Antibody mutations against a Rotaria kinesin light chain

The target, a kinesin light chain from Rotaria or possibly one domain of it: MGDYSKSLEFYEKSIKIKETSLPPNHPNLAISYGNIGQVYDNMGNYSKALSFLEKALAIQQKTLLPSHPHIKETMRRINNVKKV

The starting binder, an antibody Fv: VH: QVQLTESGPGLVAPSQSLSITCTVSGFSLTRNMVHWVRQPPGKGLEWLVVIEGDDDTDYNSALKSRLSISKDNSKSQVFLKMNSLQTDDTAMYYCARGFYMAYWGQGTTLTVSS VL: DIELTQSPATLSVTPGDSVSLSCRASQSVGTYLHWYQQKSHESPRLLIKYATESVSGIPSRFSGSGSGTDFTLSINSVETEDFGMYFCQQSGNHPWTFGGGTKLEIK

In silico complex, binder last:
Amino acid sequence: MGDYSKSLEFYEKSIKIKETSLPPNHPNLAISYGNIGQVYDNMGNYSKALSFLEKALAIQQKTLLPSHPHIKETMRRINNVKKV
Amino acid sequence: QVQLTESGPGLVAPSQSLSITCTVSGFSLTRNMVHWVRQPPGKGLEWLVVIEGDDDTDYNSALKSRLSISKDNSKSQVFLKMNSLQTDDTAMYYCARGFYMAYWGQGTTLTVSS
Amino acid sequence: DIELTQSPATLSVTPGDSVSLSCRASQSVGTYLHWYQQKSHESPRLLIKYATESVSGIPSRFSGSGSGTDFTLSINSVETEDFGMYFCQQSGNHPWTFGGGTKLEIK
């Protein structure tokens, strides 16, 4: 039994702060969206997992080259959720 | 082997409440989402509600004041309740699993009639 | 709510014809659109997931295309067991919604 509720609470709070204090395409937002997306995947909420992972990917595609390792990892996470 | 089976009362009078159960096997309700979908006779499919593995829920906007979903993970059962039934709630009621609904039950018919 | 409009409402064909069924979304759903077949007195059956992805056990004559708001289900060389209803369904935005369906019938 993982303690995903505490992690989720932390990431949601952090994301709200970053959304109000950072530019919309800031790389720290993409990292935060990717992490909370993974937490929702681990909890079995695939709708929210995909929503957040797609937000992360959208930022990365605007700011990174298509072959960037972060894009590859985010795409891998998305594909894993889609297979469930 | 994945299976979903709906069970319900069959016939209910107007103004009463519906309670139907989806019994599942071959997968865990803590890791899979389950939907309720209905189909009035001769009409299309209407999505009603989902419950996620973490118990998060989302409802059809037009029906949410009358619907509730719950589950018992240990009994592998998902429950749909609908209040204030009217004759136009007559339909086949299905449960289905997944973000894309690859697995469906056979459905249970609800008739709302006096 | 995202409205899915399927056209035509009815499509009459002879076995062996190739057909295309349309689904248009009122707002973009990305690739989060799925296609189902429903025969008389049966539960729906998933044909295509995520707009274009094949589903194990579905004949290869079924294929999907599109993204965003415009989606197509194609059936190459319709067989007699293909007649029935076809529905699209989006999972891109809450609440999930189905299209009104297209009836594929024998000419």

The site includes target residues M43 to K48, around a turn between helices, with L50 and E54 further along and K82 near the C-terminus. Below, binder residues are marked heavy-chain or light-chain, unmarked residues are the target's, and numbering is sequential along each chain. All structures and binding effects are model predictions, and experiments might show otherwise. Each trial mutates the incumbent, the best design so far, and is compared with it.

Trial 1 changes heavy-chain D to T at position 54, in CDR-H2. The aspartate lies against M43 and N45 and hydrogen-bonds to N45. Is this version a better binder than the incumbent?

Prediction: No, it is a poorer binder, and the starting design stays. The variant has no reliable placement on the target. Threonine branches close to the backbone and may be the wrong shape to reach N45.

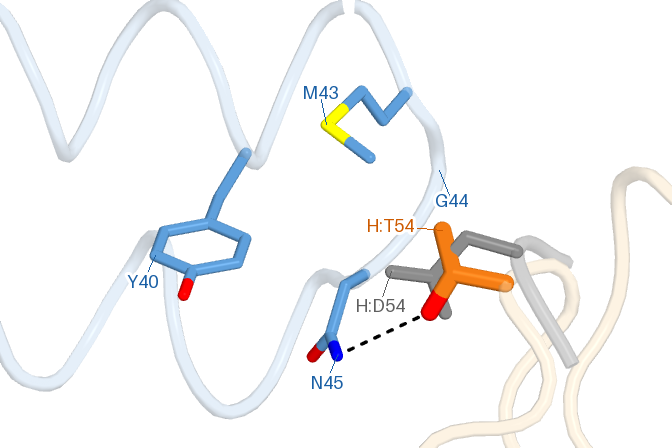
Heavy-chain D to T at position 54 beside M43, G44 and N45, with the old side chain gray, the new one orange and target residues blue. Throughout, dashed lines are the polar contacts of just the one model drawn; some don't hold up in repeat predictions, and the text doesn't count them.

Trial 2 changes light-chain Y to L at position 50, in CDR-L2. The tyrosine rests on K82 and hydrogen-bonds to its backbone. What happens to binding?

Prediction: It likely falls sharply, so the tyrosine stays. No convincing complex emerges. Leucine has neither a hydroxyl for the hydrogen bond nor a flat ring to lay along the lysine, and either loss could matter.

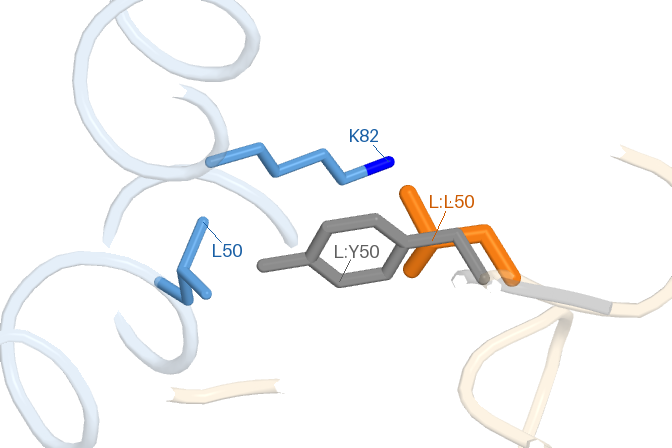
Light-chain Y to L at position 50, with L50 and K82.

Trial 3 changes heavy-chain T to V at position 30 and E to L at 52, plus light-chain Y to K at 32 and Y to D at 50. Heavy-chain T30 grazes M43 and G44, while heavy-chain E52 touches N45 and hydrogen-bonds to S47 and the Y46 backbone. Light-chain Y32 contacts L50, E54 and K82 and hydrogen-bonds to E54, and light-chain Y50 holds K82. Is affinity left intact?

Prediction: No, it drops steeply, and the set is discarded. The binding geometry is uncertain. Removing hydrogen-bonding groups on both chains probably costs too much, though no single mutation can be blamed.

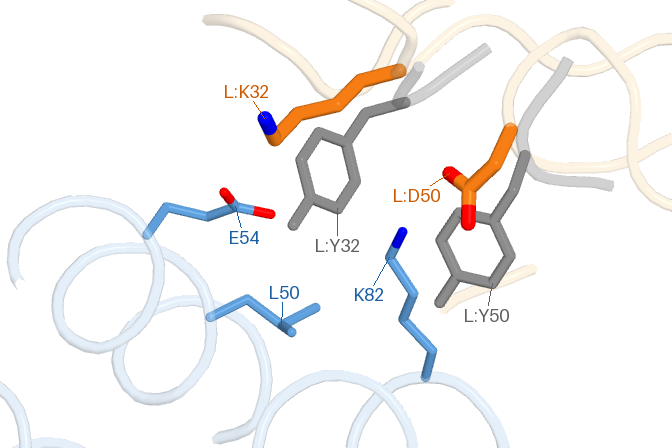
Light-chain Y to K at position 32 and Y to D at 50, overlaid on the earlier pose near L50, E54 and K82.

Trial 4 changes heavy-chain D to F at position 54, F to A at 99 and Y to R at 100, plus light-chain Y to F at 32. In that order, the old residues touch M43 and N45; S47 and L50; K82 to V84, faintly; and L50, E54 and K82. Does this version outdo the incumbent?

Prediction: No, it binds far more poorly and is dropped. It finds no dependable pose. The phenylalanines cannot make the side-chain hydrogen bonds to N45 and E54, and arginine brings positive charge near lysines, but these possible causes cannot be separated.

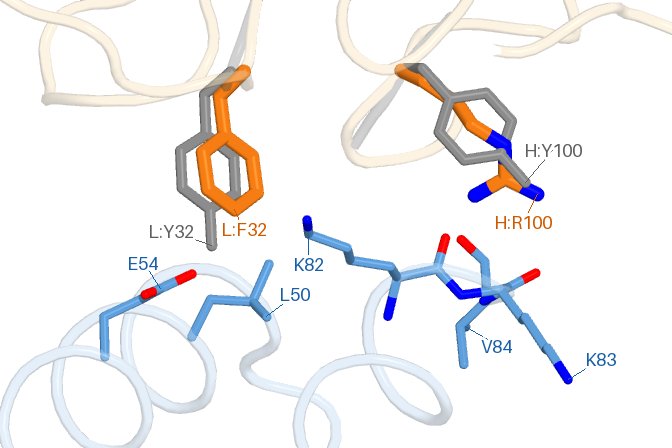
Light-chain Y to F at position 32 and heavy-chain Y to R at 100, overlaid on the earlier pose near L50, E54 and K82 to V84.

Trial 5 changes heavy-chain F to M at position 99, in CDR-H3, where the ring sits against S47 and L50. How does binding respond?

Prediction: It likely stays put, and the incumbent is kept. The antibody is modelled in a different pose, however, with the methionine against P69, H70 and E73. The tie therefore says little about how methionine suits the original site.

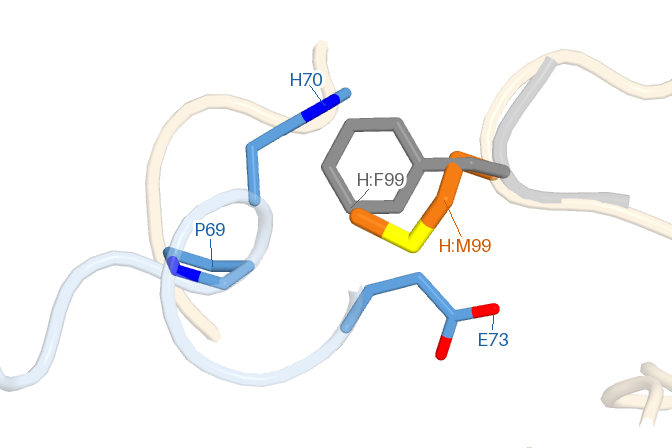
Heavy-chain F to M at position 99 near P69, H70 and E73, with the old binder laid onto the new pose.

Trial 6 changes heavy-chain D to N at position 58, a CDR-H2 residue with no lasting target contact. Does affinity stay as it was?

Prediction: No, it increases, and this variant becomes the incumbent. The asparagine makes no steady contact either, and heavy-chain F99 loses its contact with S47. The contacts do not explain the gain, though removing a charge from an acidic loop might help indirectly.

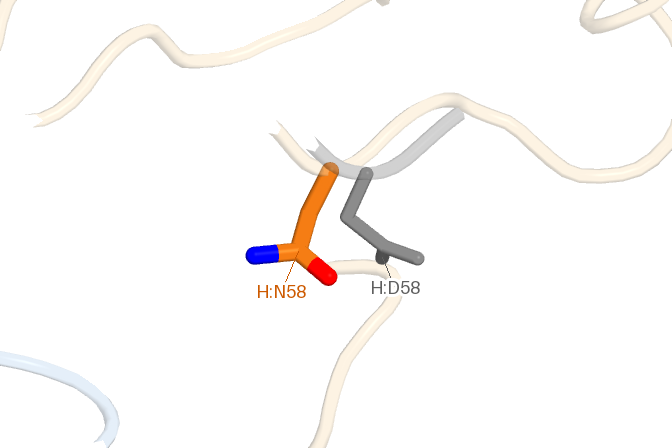
Heavy-chain D to N at position 58, with no target residue near enough to draw.

Trial 7 changes heavy-chain E to P at position 52 and F to R at 99, plus light-chain Y to G at 32 and Y to W at 50. Heavy-chain E52 engages N45 to S47, and heavy-chain F99 now touches L50 and makes a backbone hydrogen bond with V84. Light-chain Y32 holds E54, and both tyrosines lie against K82. Is the result a better binder?

Prediction: No, it is a much poorer one and is set aside. Its position on the target is unresolved. Proline and glycine remove hydrogen-bonding side chains and may distort their loops, but the four effects are entangled.

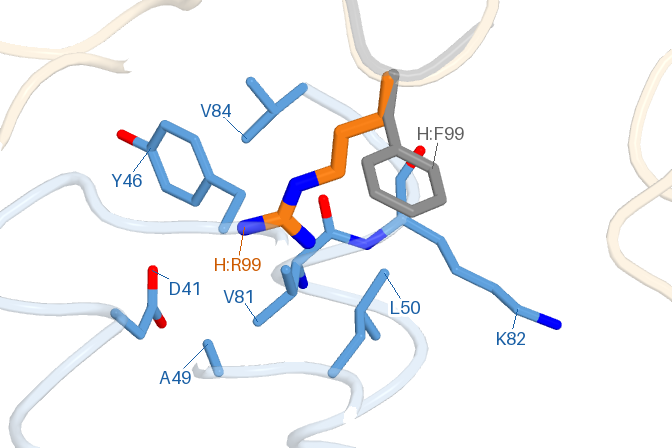
Heavy-chain F to R at position 99, overlaid on the earlier pose near Y46, L50, V81, K82 and V84.

Trial 8 tries light-chain Y to L at position 50 again, now alongside heavy-chain N58. The tyrosine still rests on K82 and bonds to its backbone. What happens to binding in this background?

Prediction: It likely falls sharply, and the tyrosine is retained. Again there is no trustworthy pose. The same result in two backgrounds suggests that a hydrophobic side chain alone cannot hold K82.

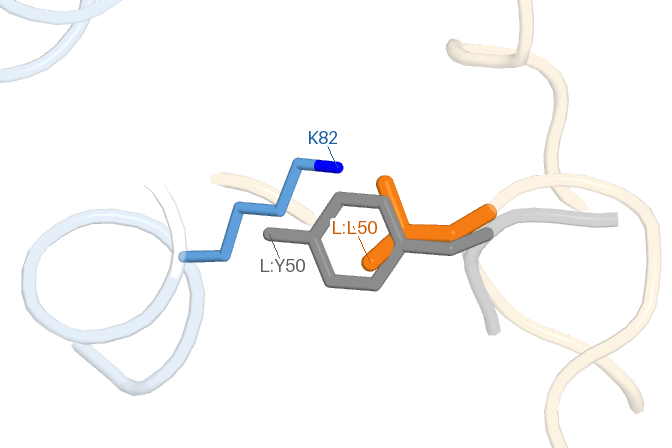
Light-chain Y to L at position 50, beside K82.

Trial 9 changes heavy-chain D to E at position 56. The aspartate hydrogen-bonds to N45 and forms a salt bridge with K48. Is affinity preserved?

Prediction: No, it drops, so aspartate stays. Glutamate keeps both interactions and also lies against K48, while heavy-chain F99 gains contact with S47 and heavy-chain Y100 with V84. However, heavy-chain E52 loses its bond to the S47 backbone. The longer side chain may nudge CDR-H2 out of place, a cost the added contacts apparently fail to repay.

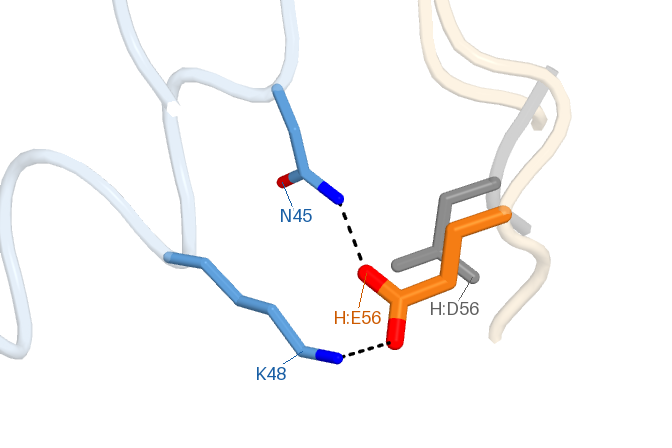
Heavy-chain D to E at position 56, with N45 and K48.

Trial 10 changes heavy-chain R to Y at position 31, D to N at 54 and D to G at 55, plus light-chain G to S at 92. Heavy-chain R31 hydrogen-bonds to Y46 and the backbones of D41 and N42, and heavy-chain D54 engages M43 and N45. The other two make no steady contact. Does this version bind better than the incumbent?

Prediction: Yes, it is the better binder, and all four mutations carry forward. Heavy-chain Y31 keeps only a backbone hydrogen bond to Y46. Heavy-chain N54 lies along M43, G44 and N45 and bonds backbone to backbone with G44, while heavy-chain G55 and light-chain S92 form no lasting contacts. Heavy-chain F99 gains Y46 and S47, and heavy-chain D56 loses its salt bridge. A less acidic, more flexible CDR-H2 may fit the turn better, but the credit belongs to the group.

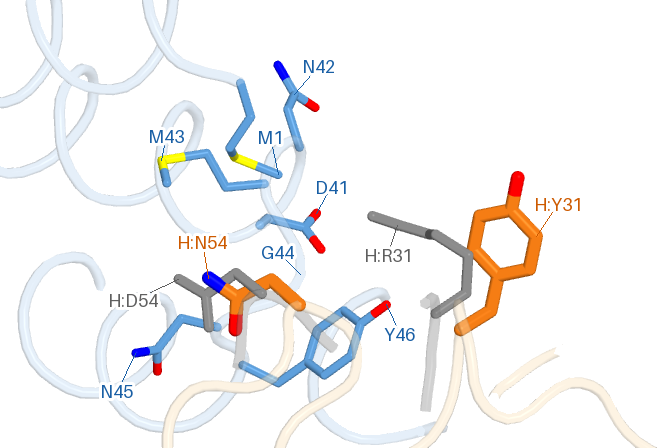
Heavy-chain D to N at position 54 and R to Y at 31, with D41 through Y46.

Trial 11 returns to heavy-chain F to M at position 99. The ring now touches Y46, S47 and L50, and its backbone bonds with V84. Which way does binding go?

Prediction: It likely goes up, and methionine joins the incumbent. It keeps the backbone bond and Y46, trading S47 and L50 for K82 and V84. A flexible hydrophobic chain may fit better between Y46 and the C-terminus. Since this mutation only tied in trial 5, its benefit seems to depend on the surrounding residues and pose.

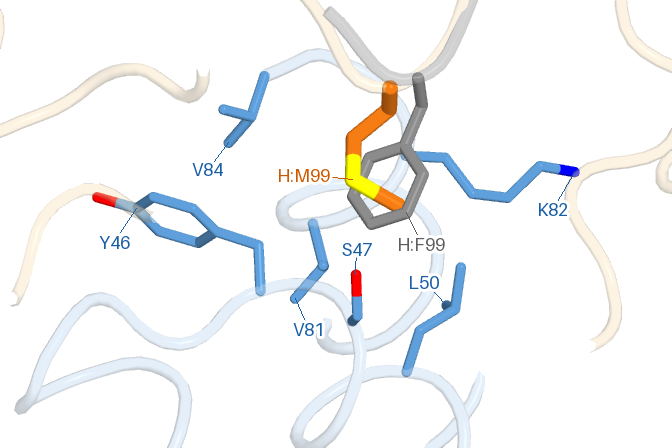
Heavy-chain F to M at position 99, among Y46, S47, L50, V81, K82 and V84.

Trial 12 changes heavy-chain Y back to R at position 31, in CDR-H1. The tyrosine offers a backbone hydrogen bond to Y46. Is affinity unchanged?

Prediction: No, it increases, and arginine is carried forward. It keeps that bond, rests on Y46 and hydrogen-bonds to it through the side chain, bonds to the D41 and N42 backbones, and forms a salt bridge with D41. Its positive tip probably suits the acid and the carbonyls at this helix end. Trial 10 may thus have gained despite its tyrosine.

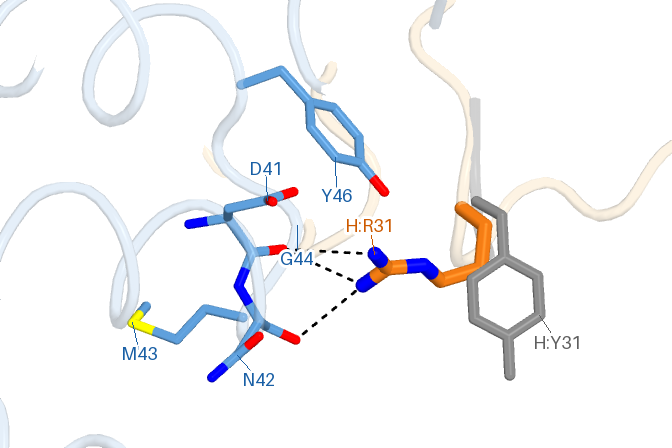
Heavy-chain Y to R at position 31, with D41, N42, M43, G44 and Y46.

Trial 13 changes heavy-chain T to P at position 30, G to L at 98 and Y to L at 100, plus light-chain Y to G at 32. In that order, the old residues brush M1 and Y46; brush V84; rest on K83; and hold L50, E54 and K82. Is this a better binder?

Prediction: No, it is far poorer, and the incumbent stands. No clear binding arrangement appears. Losing the light-chain ring or crowding V84 with leucine could be responsible, but neither is tested alone here.

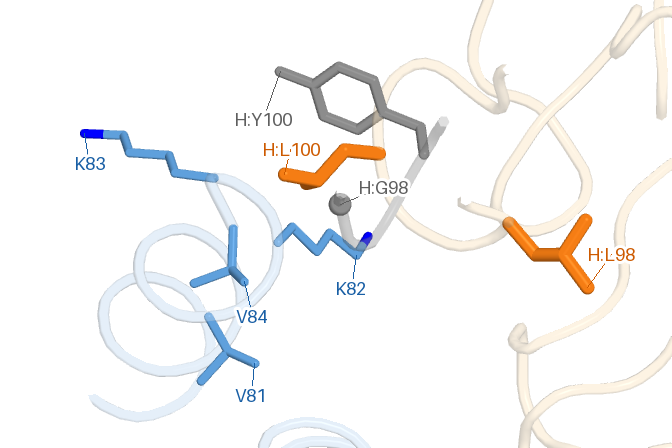
Heavy-chain Y to L at position 100 and G to L at 98, with V81 through V84.

Trial 14 changes light-chain Y to L at position 32, in CDR-L1. The tyrosine spans L50, E54 and K82 and hydrogen-bonds to E54. What becomes of binding?

Prediction: It likely drops a long way, so tyrosine stays. Leucine still touches L50 and E54 but loses the hydrogen bond and K82. Across the interface, heavy-chain R31 loses its hydrogen bonds to N42 and Y46. A new salt bridge from light-chain E53 to K82 and a contact from heavy-chain M99 to S47 do not compensate. The tyrosine may help set the angle of the whole antibody.

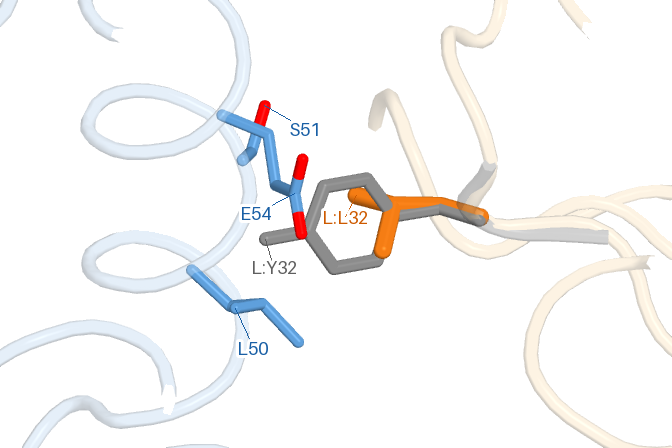
Light-chain Y to L at position 32 near L50, S51 and E54, with the old binder laid onto the new pose.

Trial 15 changes heavy-chain M to G at position 99. The methionine nestles among Y46, V81, K82 and V84 and shares a backbone hydrogen bond with V84. Does affinity hold?

Prediction: No, it drops, and methionine is kept. Glycine preserves only the backbone bond. Heavy-chain M33 gains contact with Y46, while light-chain Y32 loses L50. Filling this hydrophobic hollow evidently adds something that the backbone bond cannot supply.

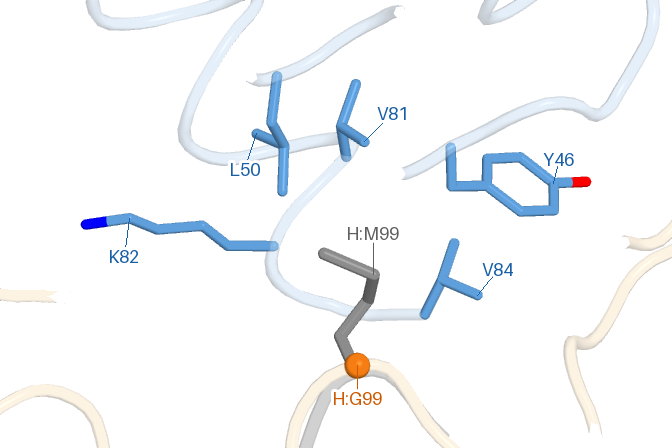
Heavy-chain M to G at position 99, with Y46, L50, V81, K82 and V84.

Trial 16 changes heavy-chain T to R at position 30, G to L at 53 and M to P at 99, plus light-chain Y to R at 50. Heavy-chain T30 skims M1 and Y46, and heavy-chain G53 bonds backbone to backbone with G44. Heavy-chain M99 fills the hollow by V84, and light-chain Y50 holds K82. Does this version beat the incumbent?

Prediction: No, it binds much more poorly and is not kept. It cannot be placed with any certainty. Leucine may crowd G44, proline has no backbone NH to donate, and arginine may repel K82, though their shares are unknown.

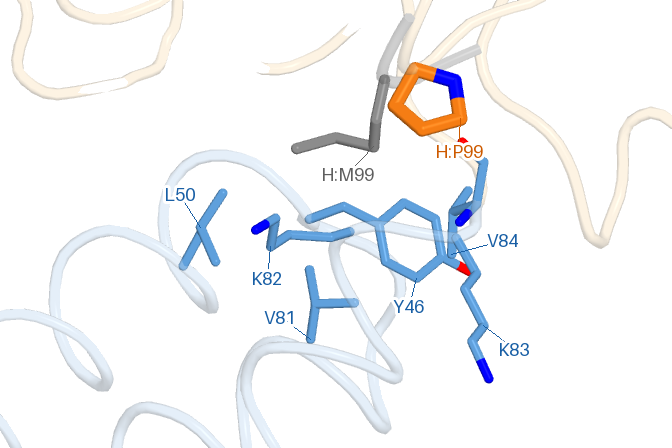
Heavy-chain M to P at position 99, overlaid on the earlier pose near Y46, L50 and V81 to V84.

Trial 17 changes heavy-chain N to H at position 54. The asparagine lies along M43, G44 and N45, with a backbone hydrogen bond to G44. What happens to binding?

Prediction: It likely goes down, so asparagine remains. Histidine keeps M43 and G44, including the bond, but loses N45, and heavy-chain M99 loses Y46. Together with trial 1, this suggests that the turn prefers the compact shape shared by aspartate and asparagine.

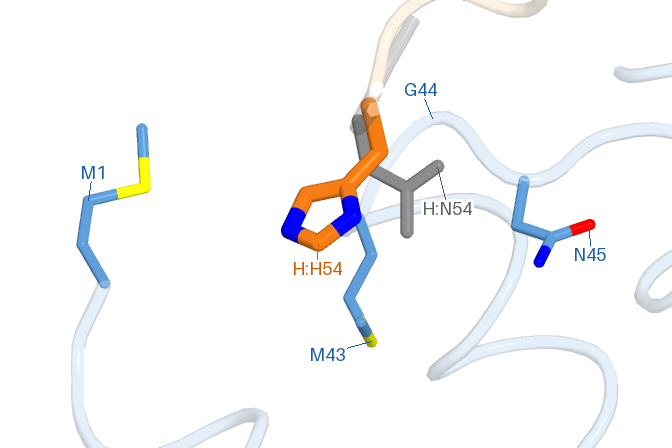
Heavy-chain N to H at position 54, with M43, G44 and N45.

The best design is the one from trial 12: VH: QVQLTESGPGLVAPSQSLSITCTVSGFSLTRNMVHWVRQPPGKGLEWLVVIEGNGDTNYNSALKSRLSISKDNSKSQVFLKMNSLQTDDTAMYYCARGMYMAYWGQGTTLTVSS VL: DIELTQSPATLSVTPGDSVSLSCRASQSVGTYLHWYQQKSHESPRLLIKYATESVSGIPSRFSGSGSGTDFTLSINSVETEDFGMYFCQQSSNHPWTFGGGTKLEIK

It is predicted to bind far better than the start, with a confidently modelled interface. It carries heavy-chain D to N at position 54, D to G at 55, D to N at 58 and F to M at 99, plus light-chain G to S at 92.

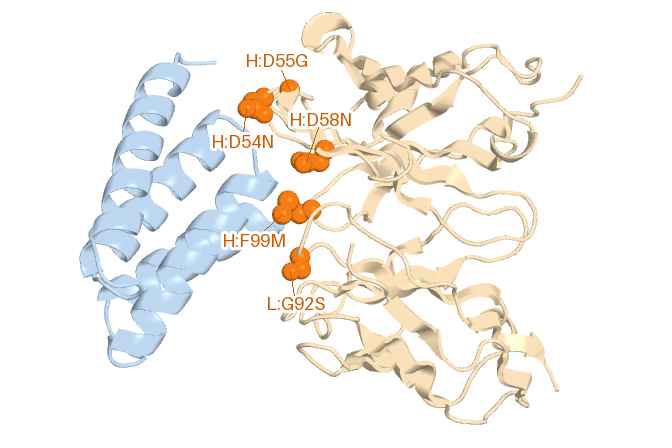
The whole final complex, with the target pale blue, the binder pale orange and side chains that differ from the start as orange spheres.

Against this target, the predictions favor a polar grip on the turn from D41 to S47. That means arginine at heavy-chain 31 for D41, N42 and Y46, a compact asparagine at heavy-chain 54, and aspartate over glutamate at heavy-chain 56 for N45. Heavy-chain E52 and G53 add hydrogen bonds and light-chain H94 bonds to S47, though none is tested alone. Heavy-chain N58 is favored for unclear reasons.

Near the C-terminus, the predictions favor a flexible hydrophobic methionine at heavy-chain 99, given the other changes, with heavy-chain Y100 resting on K83. Tyrosines at light-chain 32 and 50 supply rings against K82 and hydrogen bonds to E54 and the K82 backbone. The predictions argue against leucine in place of either tyrosine, threonine or histidine at heavy-chain 54, emptying heavy-chain 99, and replacing several of these anchors at once.